Target, a putative phage-associated repressor from Mammaliicoccus (possibly one domain of it): MVSENKLSEQISLLRTKNGWTQQKLADELQVSKQSISYWETGRKAPKMKKIEEMAKLFNVSVSYILDGKSNSTYNSTAETIAAHLDGELTEDELQKVLEYVDFIKHQSK

Starting binder, a nanobody numbered sequentially rather than by an antibody scheme: QVQLQESGGGLVQPGGSLRLSCAASGSISSFALAGWYRQPPGKQREWVATIFKSGNIAYADSVKGRFAISRDNAKNTVYLQMNDLKPEDTAVYYCNAEKGTDESWGQGTQVTVSS

Folding the sequences together gives this model.
């Protein structure tokens, strides 16, 4: 099923709600405009550090950026694991990592 | 370059309805997003609603439940149905769309809600 990965759409939404161009967001985060475009199309997910920067920039929780709701199923362990992954993940890959960590932590083993 | 043109604004009584249209000069099926903003008198432009290419929709809290955004890809048009209008909805309404790094805005249409 669709991952309902809201990350790309959440980035676009938060940027446009503030009346910002992709270039303005790129300047605020010190990345290229092309990086913003990749994030907003889901081709690449931002690294967790950039997601944290956006949370502060837009005055929202990390969870709101990741899944579009204030209802977070992720915890600091999942965020720490995601931050240690080498290279850039696609939006789908990041979502799968976060879901898998959540699944493992909630299994009754 | 895609051009956007709003229409459907006007004067309406509180509690009334209006439907805004945003006609695009090109295909809207390729836009990553389209949306509506408004600028109330003496205030900054504020976000109203967005429809994404995926079909997901988001609304500002102040209009949720009263306004509905939609699109018709065959007509290359985005709509904003505005119901239960209130004096605070008085503003110039702007259509916006994005494709990749390209952004387009319409010229705006005036909506006035007054008894």
């Amino acid at each position: 099923m669709v991952s309902e990965n809201k990350l790309s759409e959440q980035i676009s939404l938060l940027r446009t709600k503030n009346g910002w161009t992709q270039q303005k967001l790129a300047d605020e985060l010190q990345v290229s405009k092309q990086s913003i475009s990749y994030w907003e199309t889901g081709r690449k997910a931002p690294k967790m550090k950039k997601i944290e920067e956006m949370a502060k920039l837009f005055n929202v929780s990390v969870s709101y950026i990741l899944d579009g709701k204030s209802n977070s199923t992720y915890n600091s362990t999942a965020e720490t694991i995601a931050a240690h992954l080498d290279g850039e993940l696609t939006e789908d890959e990041l979502q799968k990592v976060l879901e898998y960590v959540d699944f493992i932590k909630h299994q009754s083993k | 370059q895609v051009q956007l043109q709003e229409s459907g604004g006007g004067l309406v009584q509180p509690g009334g309805s209006l439907r805004l249209s945003c006609a695009a000069s090109g295909s809207i099926s390729s836009f990553a997003l389209a949306g509506w903003y408004r600028q109330p008198p003496g205030k900054q432009r504020e976000w109203v609603a967005t429809i994404f290419k995926s079909g997901n929709i988001a609304y500002a809290d102040s209009v949720k439940g009263r306004f509905a955004i939609s699109r018709d890809n065959a007509k290359n048009t985005v709509y904003l149905q505005m119901n239960d209008l209130k004096p605070e909805d008085t503003a110039v309404y702007y259509c916006n769309a994005e494709k990749g790094t390209d952004e387009s805005w319409g010229q705006g249409t005036q909506v006035t809600v007054s008894s």

The site is largely helical. The binder's CDR2 and framework Trp47 cover a stretch of the target containing Glu9, Leu13 and Lys17, while framework Tyr37 hydrogen-bonds to the backbone of target Thr16. CDR3 reaches target Arg15, Gln22 and Lys33.

Every structure here is computed, and every verdict on binding is a prediction drawn from a modeled interface, not a measurement. Each candidate makes two substitutions in the incumbent, the best binder so far, and is carried forward only if it improves on it.

## Candidate 1: Leu33Gln and Gly100Ser

The binder's Leu33, in CDR1, grazes target Ser12 and Thr16, and the backbone of Gly100, in CDR3, hydrogen-bonds to target Gln22. Our model estimates that these substitutions diminish binding. No reliable pose emerges. Glycine permits backbone shapes that other residues resist, which may matter here.

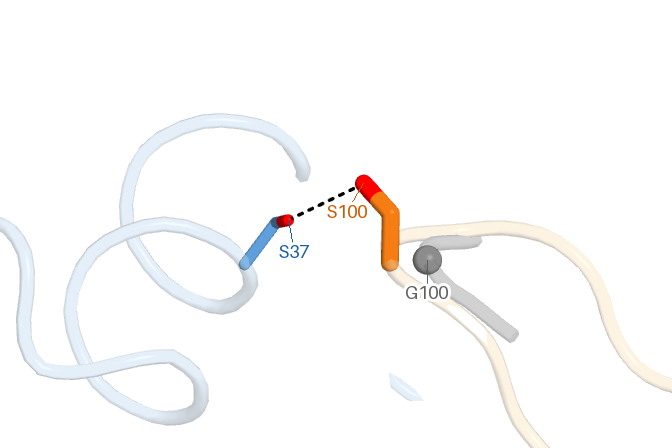
Gly100Ser near target Ser37, with old side chains gray, new ones orange and target residues blue. These views use one predicted model apiece and draw its polar contacts as dashes; the text goes by what most predictions agree on, which may be fewer bonds.

## Candidate 2: Phe52Tyr and Gly100Asn

Phe52, in CDR2, rests against target Glu9 and Leu13, while Gly100 bonds to target Gln22. This binder is predicted to underperform the incumbent. Its placement is uncertain, and either the added hydroxyl or the loss of glycine could be responsible.

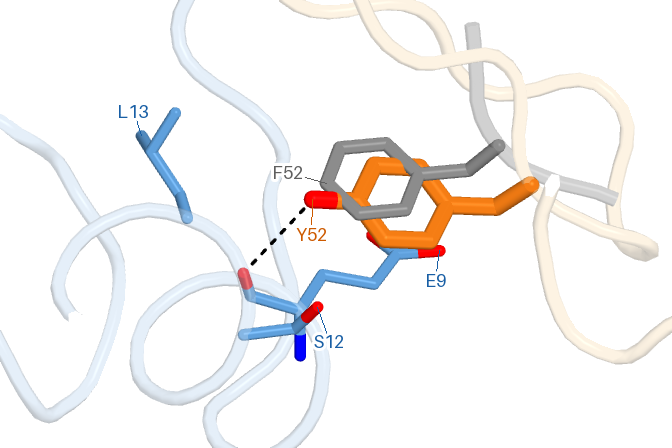
Phe52Tyr beside target Glu9, Ser12 and Leu13.

## Candidate 3: Phe52Trp and Ala58Lys

Both old CDR2 residues touch target Leu13, and Phe52 also meets target Glu9. Following these substitutions, the target is expected to be bound far better, and this candidate becomes the incumbent.

Trp52 keeps both contacts, reaches target Asn5 and hydrogen-bonds to target Ser12. Tryptophan offers a broader ring and an NH donor that phenylalanine lacks. The longer Lys58 lies against target Asn5 as well as Leu13. Together they probably cover this surface more fully.

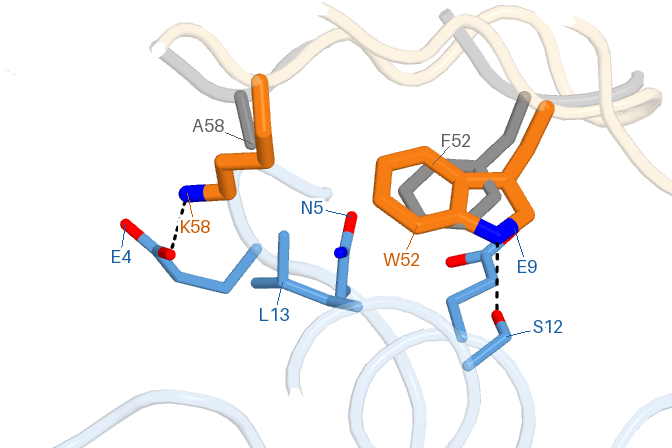
Phe52Trp and Ala58Lys with target Asn5, Glu9, Ser12 and Leu13.

## Candidate 4: Leu33Val and Gly100Asp

Leu33 now brushes target Ser12 and Arg15, and Gly100 still bonds to target Gln22. Carrying these substitutions, the nanobody is predicted to be a far weaker binder. The model cannot place it with confidence. Since Leu33 contributes little contact, suspicion falls on losing the glycine.

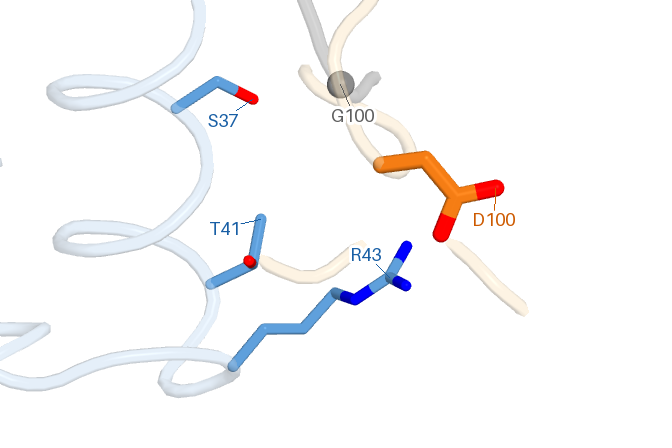
Gly100Asp near target Ser37, Thr41 and Arg43.

## Candidate 5: Asn56His and Glu98Asn

Asn56, in CDR2, hydrogen-bonds to target Asn5 and Glu9. Glu98, in CDR3, forms a salt bridge with target Arg15, though it sits near the like-charged target Glu40. Our model estimates that the pair reduces binding.

His56 keeps Glu9 but trades Asn5 for target Ser3. Asn98 offers Arg15 only a neutral hydrogen bond, and the Gly100 bond to Gln22 disappears. The salt bridge may be worth more than relief from the nearby repulsion.

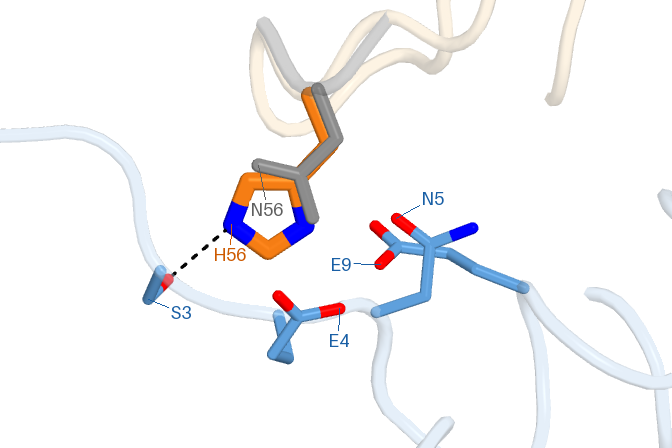
Asn56His with target Ser3, Asn5 and Glu9.

## Candidate 6: Leu33Pro and Gly100Asp

Leu33 lightly touches target Ser12 and Arg15, and Gly100 holds target Gln22. This binder is predicted to fall far short of the incumbent. No dependable pose is found. Proline may distort CDR1, and aspartate may constrain CDR3.

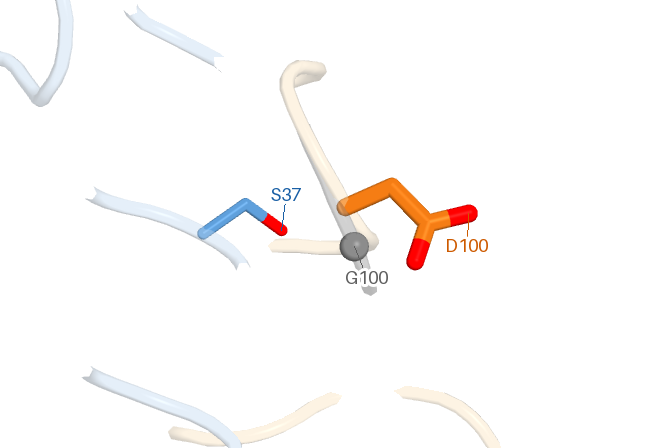
Gly100Asp near target Ser37.

## Candidate 7: Asn56Gln and Thr101Tyr

Asn56 bonds to target Asn5 and Glu9. Thr101, in CDR3, nestles against target Lys33 and Gln34, with a backbone hydrogen bond to Lys33. After these changes, the target is expected to be bound much less well. The pose is unresolved. Both replacements are larger and may overfill their places.

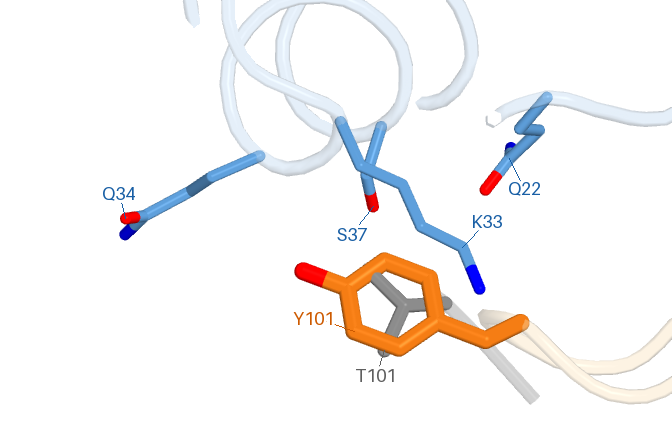
Thr101Tyr with target Gln22, Lys33, Gln34 and Ser37.

## Candidate 8: Ser54Asp and Thr101Ile

Ser54, in CDR2, hydrogen-bonds to target Glu9, and Thr101 contacts target Lys33 and Gln34. With these substitutions, the model predicts a much weaker binder. It finds no convincing pose. Aspartate would replace a hydrogen-bond donor with a negative charge beside Glu9, although the isoleucine may also contribute.

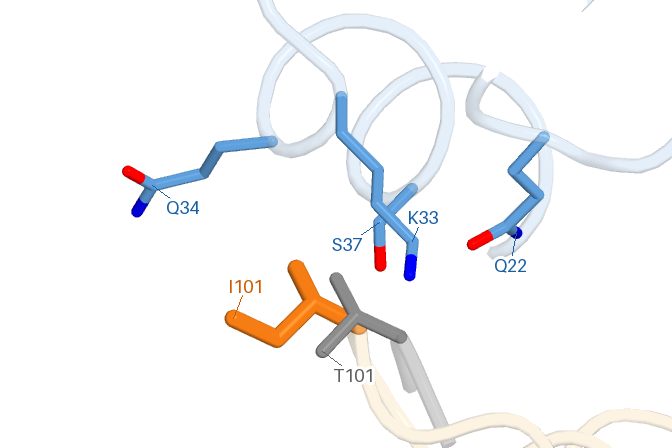
Thr101Ile with target Gln22, Lys33, Gln34 and Ser37.

## Candidate 9: Thr50Ile and Thr101Val

Thr50, in CDR2, skims target Thr16, and Thr101 lies against target Lys33 and Gln34. Our model estimates that these substitutions weaken binding.

Ile50 sits more fully against Thr16, and valine, shaped like threonine, preserves the contacts at 101. The binder's Lys58 loses target Asn5, but the contacts do not clearly explain the decline.

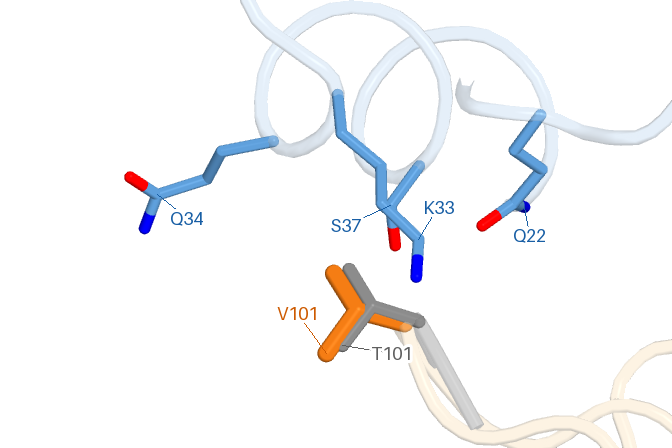
Thr101Val with target Gln22, Lys33, Gln34 and Ser37.

## Candidate 10: Glu98Asp and Glu103Tyr

Glu98 pairs with target Arg15, while Glu103, also in CDR3, hardly reaches target Thr21. This binder is predicted to underperform the incumbent.

The pose shifts. Asp98 retains the salt bridge, and Tyr103 meets target Thr16 and Gly19, bonding to the Thr16 backbone. The binder's Leu33 and Tyr37 gain packing too. However, Trp52 loses target Asn5, and Gly100 and Thr101 lose their backbone bonds, apparently outweighing the gains.

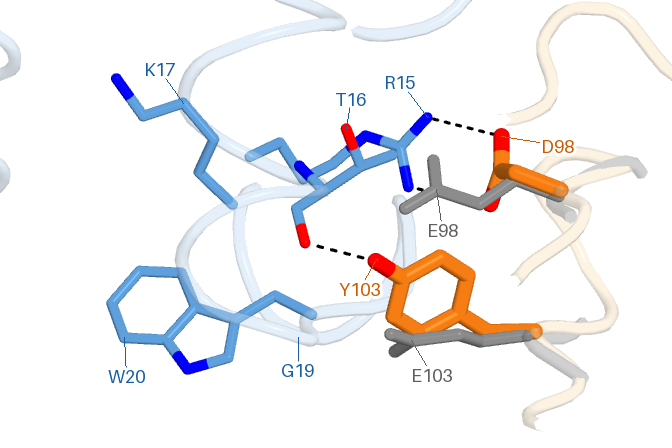
Glu98Asp and Glu103Tyr near target Arg15, Thr16 and Gly19, with the old binder laid onto the new pose.

## Candidate 11: Ser54Lys and Thr101Ile

Ser54 bonds to target Glu9, and Thr101 adjoins target Lys33 and Gln34. Following these substitutions, the target is expected to be bound far more weakly. No trustworthy pose results. Neither charge at 54 has helped, but both come with Ile101, which could be the common cause.

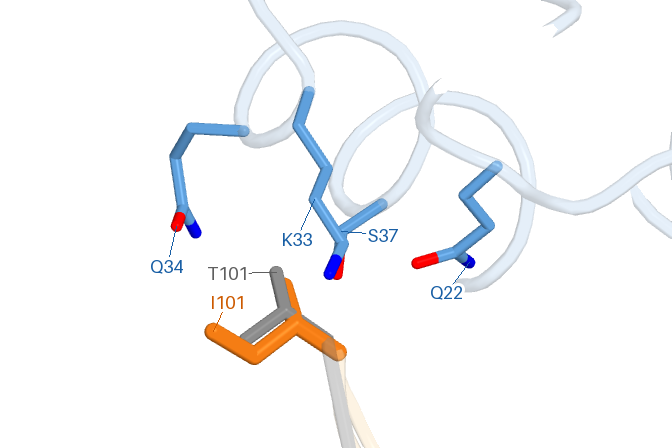
Thr101Ile beside target Gln22, Lys33, Gln34 and Ser37.

## Candidate 12: Lys58Tyr and Gly100Arg

Lys58 lies along target Asn5 and Leu13, and Gly100 bonds to target Gln22. Carrying this pair, the nanobody is predicted to be a far weaker binder. As with every Gly100 replacement so far, the pose is uncertain. That suggests the loop needs glycine, though the change is never tested alone.

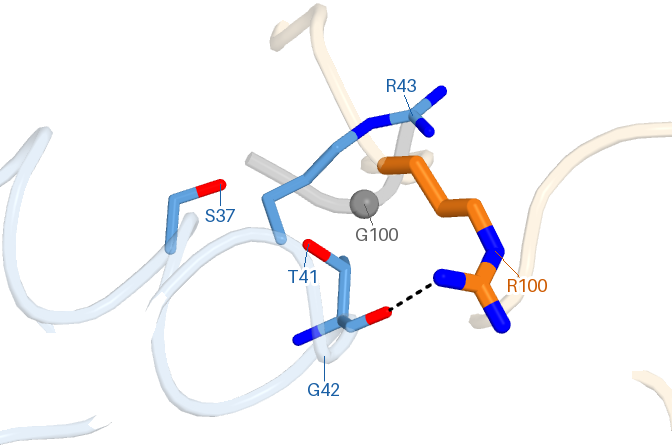
Gly100Arg near target Ser37, Thr41 and Arg43.

## Candidate 13: Ala32His and Ile57Leu

Neither Ala32, in CDR1, nor Ile57, in CDR2, touches the target consistently. Our model estimates that these substitutions boost binding, and this candidate becomes the incumbent.

His32 settles against target Glu40 and Thr41, while Leu57 still makes no steady contact. The polar ring probably helps by reaching a polar patch that alanine cannot, though an indirect effect of Leu57 remains possible.

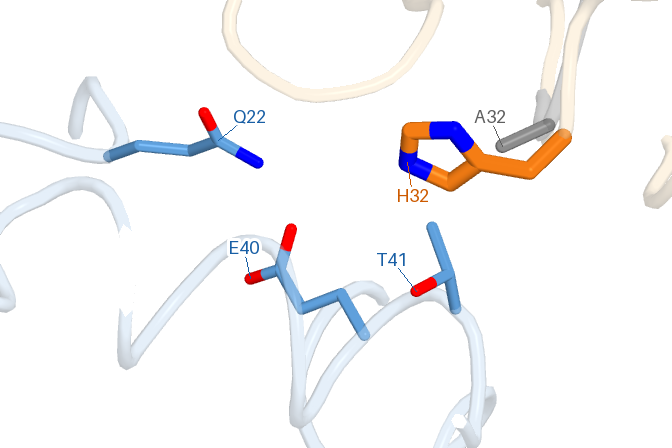
Ala32His with target Gln22, Glu40 and Thr41.

## Candidate 14: Leu33Ser and Lys58Ser

Leu33 grazes target Ser12, and Lys58 covers target Asn5 and Leu13. This binder is predicted to fall well below the incumbent.

Ser33 has no steady contact. Ser58 hydrogen-bonds to Asn5 but leaves Leu13, and Trp52 loses both target Asn5 and its bond to Ser12. The larger side chains may therefore help hold the tryptophan in position.

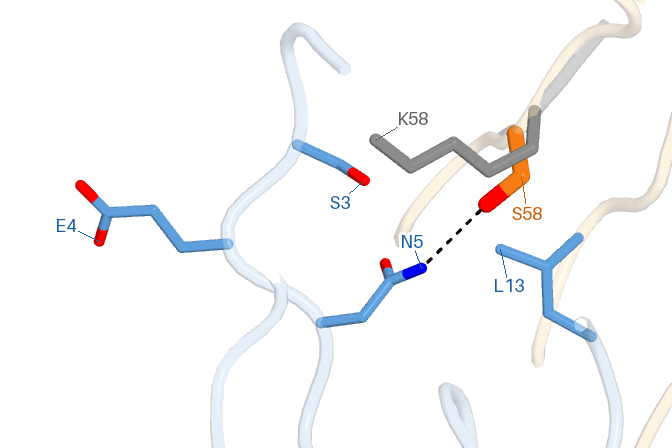
Lys58Ser with target Asn5 and Leu13.

## Candidate 15: His32Asn and Trp52Phe

His32 rests on target Glu40 and Thr41. Trp52 spans target Asn5, Glu9 and Leu13 and bonds to Ser12. After these changes, the target is expected to be bound less well.

Asn32 only brushes its patch. Phe52 touches Glu9, Ser12 and Leu13 but gives up Asn5 and the hydrogen bond, and the binder's Asn56 stops packing against Glu9. Both smaller residues seem to cover too little.

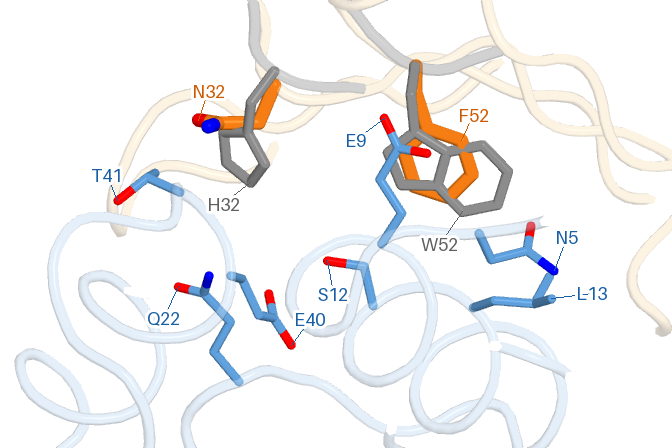
Trp52Phe and His32Asn with target Asn5, Glu9, Ser12, Leu13, Glu40 and Thr41.

## Candidate 16: His32Lys and Trp52Phe

Again His32 meets target Glu40 and Thr41, and Trp52 covers the target surface around Leu13. With this pair, the model predicts a much weaker binder. No pose is reliable. Phe52 retains a pose alongside Asn32, so lysine seems the poorer fit at 32, despite the acidic Glu40 nearby.

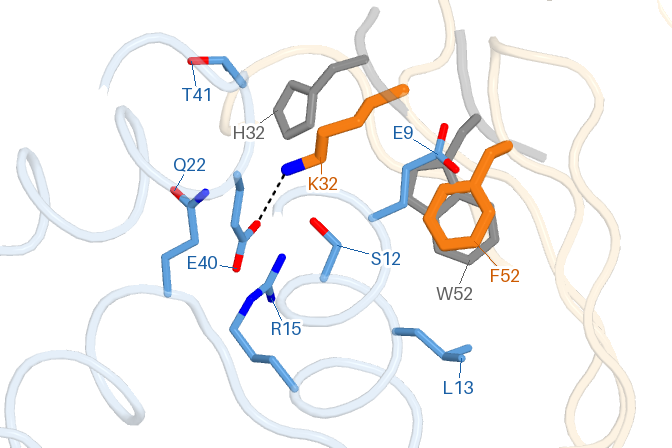
Trp52Phe and His32Lys with target Glu9, Ser12, Leu13, Glu40 and Thr41.

## Candidate 17: Trp52Phe and Thr101Asp

Trp52 contacts target Asn5, Glu9, Ser12 and Leu13, and Thr101 contacts target Lys33 and Gln34. Our model estimates that these substitutions diminish binding.

Phe52 again loses Asn5 and the Ser12 bond, and Asn56 loses its packing on Glu9. Asp101 makes backbone bonds to target Lys33 and Ser37 but no longer packs, while Lys58 gains a bond to Asn5. The added hydrogen bonds apparently cannot repay these losses.

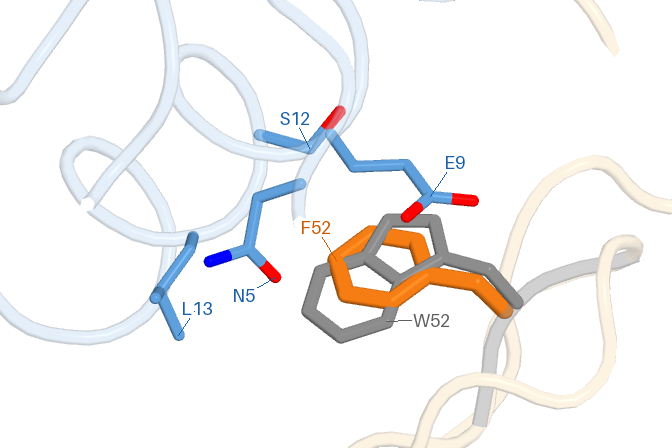
Trp52Phe with target Asn5, Glu9, Ser12 and Leu13.

## Candidate 18: Trp52Arg and Glu98Ile

Trp52 lies over target Asn5, Glu9 and Leu13, and Glu98 pairs with target Arg15. This binder is predicted to underperform the incumbent by a wide margin. The model settles on no pose, plausibly because the aromatic ring and the salt bridge are removed together.

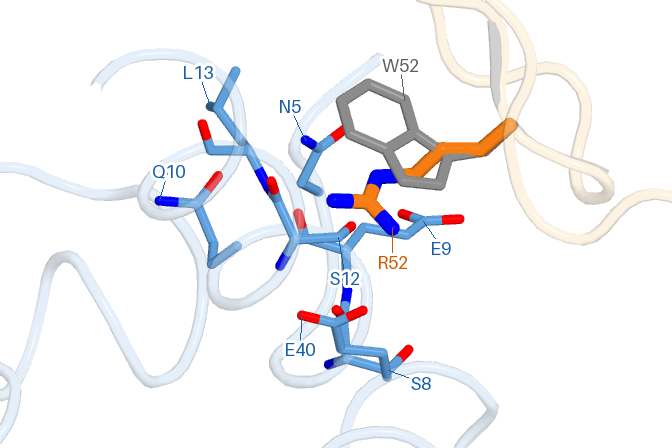
Trp52Arg near target Asn5, Glu9, Ser12 and Leu13, with the variant laid onto the earlier design's pose.

## What the target wants

The best design is candidate 13, carrying Ala32His, Phe52Trp, Ile57Leu and Ala58Lys. It is predicted to bind far better than the start, with moderate confidence in its interface.

Final binder: QVQLQESGGGLVQPGGSLRLSCAASGSISSFHLAGWYRQPPGKQREWVATIWKSGNLKYADSVKGRFAISRDNAKNTVYLQMNDLKPEDTAVYYCNAEKGTDESWGQGTQVTVSS

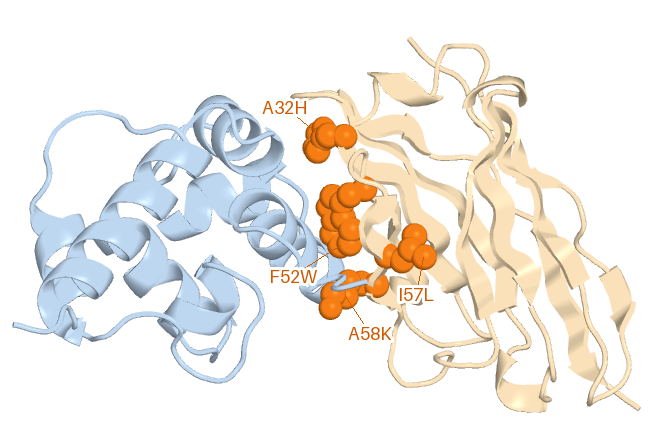
The final complex, with the target pale blue, the binder pale orange and side chains that differ from the start as orange spheres.

The predictions favor broad coverage around target Leu13, from tryptophan at binder position 52, a long lysine at 58 and the untested framework Trp47. Small polar donors, Ser54 and Asn56, suit target Glu9, and His32 suits target Glu40 and Thr41. In CDR3, they favor Glu98 opposite target Arg15, glycine at 100 for backbone bonds to target Gln22 and Ser37, and a compact threonine at 101 against target Lys33 and Gln34.

They disfavor shrinking 52 or 58, replacing Leu33 or Gly100, enlarging 101 and neutralizing 98, as well as new contacts that cost the CDR3 backbone bonds. Because every substitution is tested in a pair, each of these preferences remains an inference.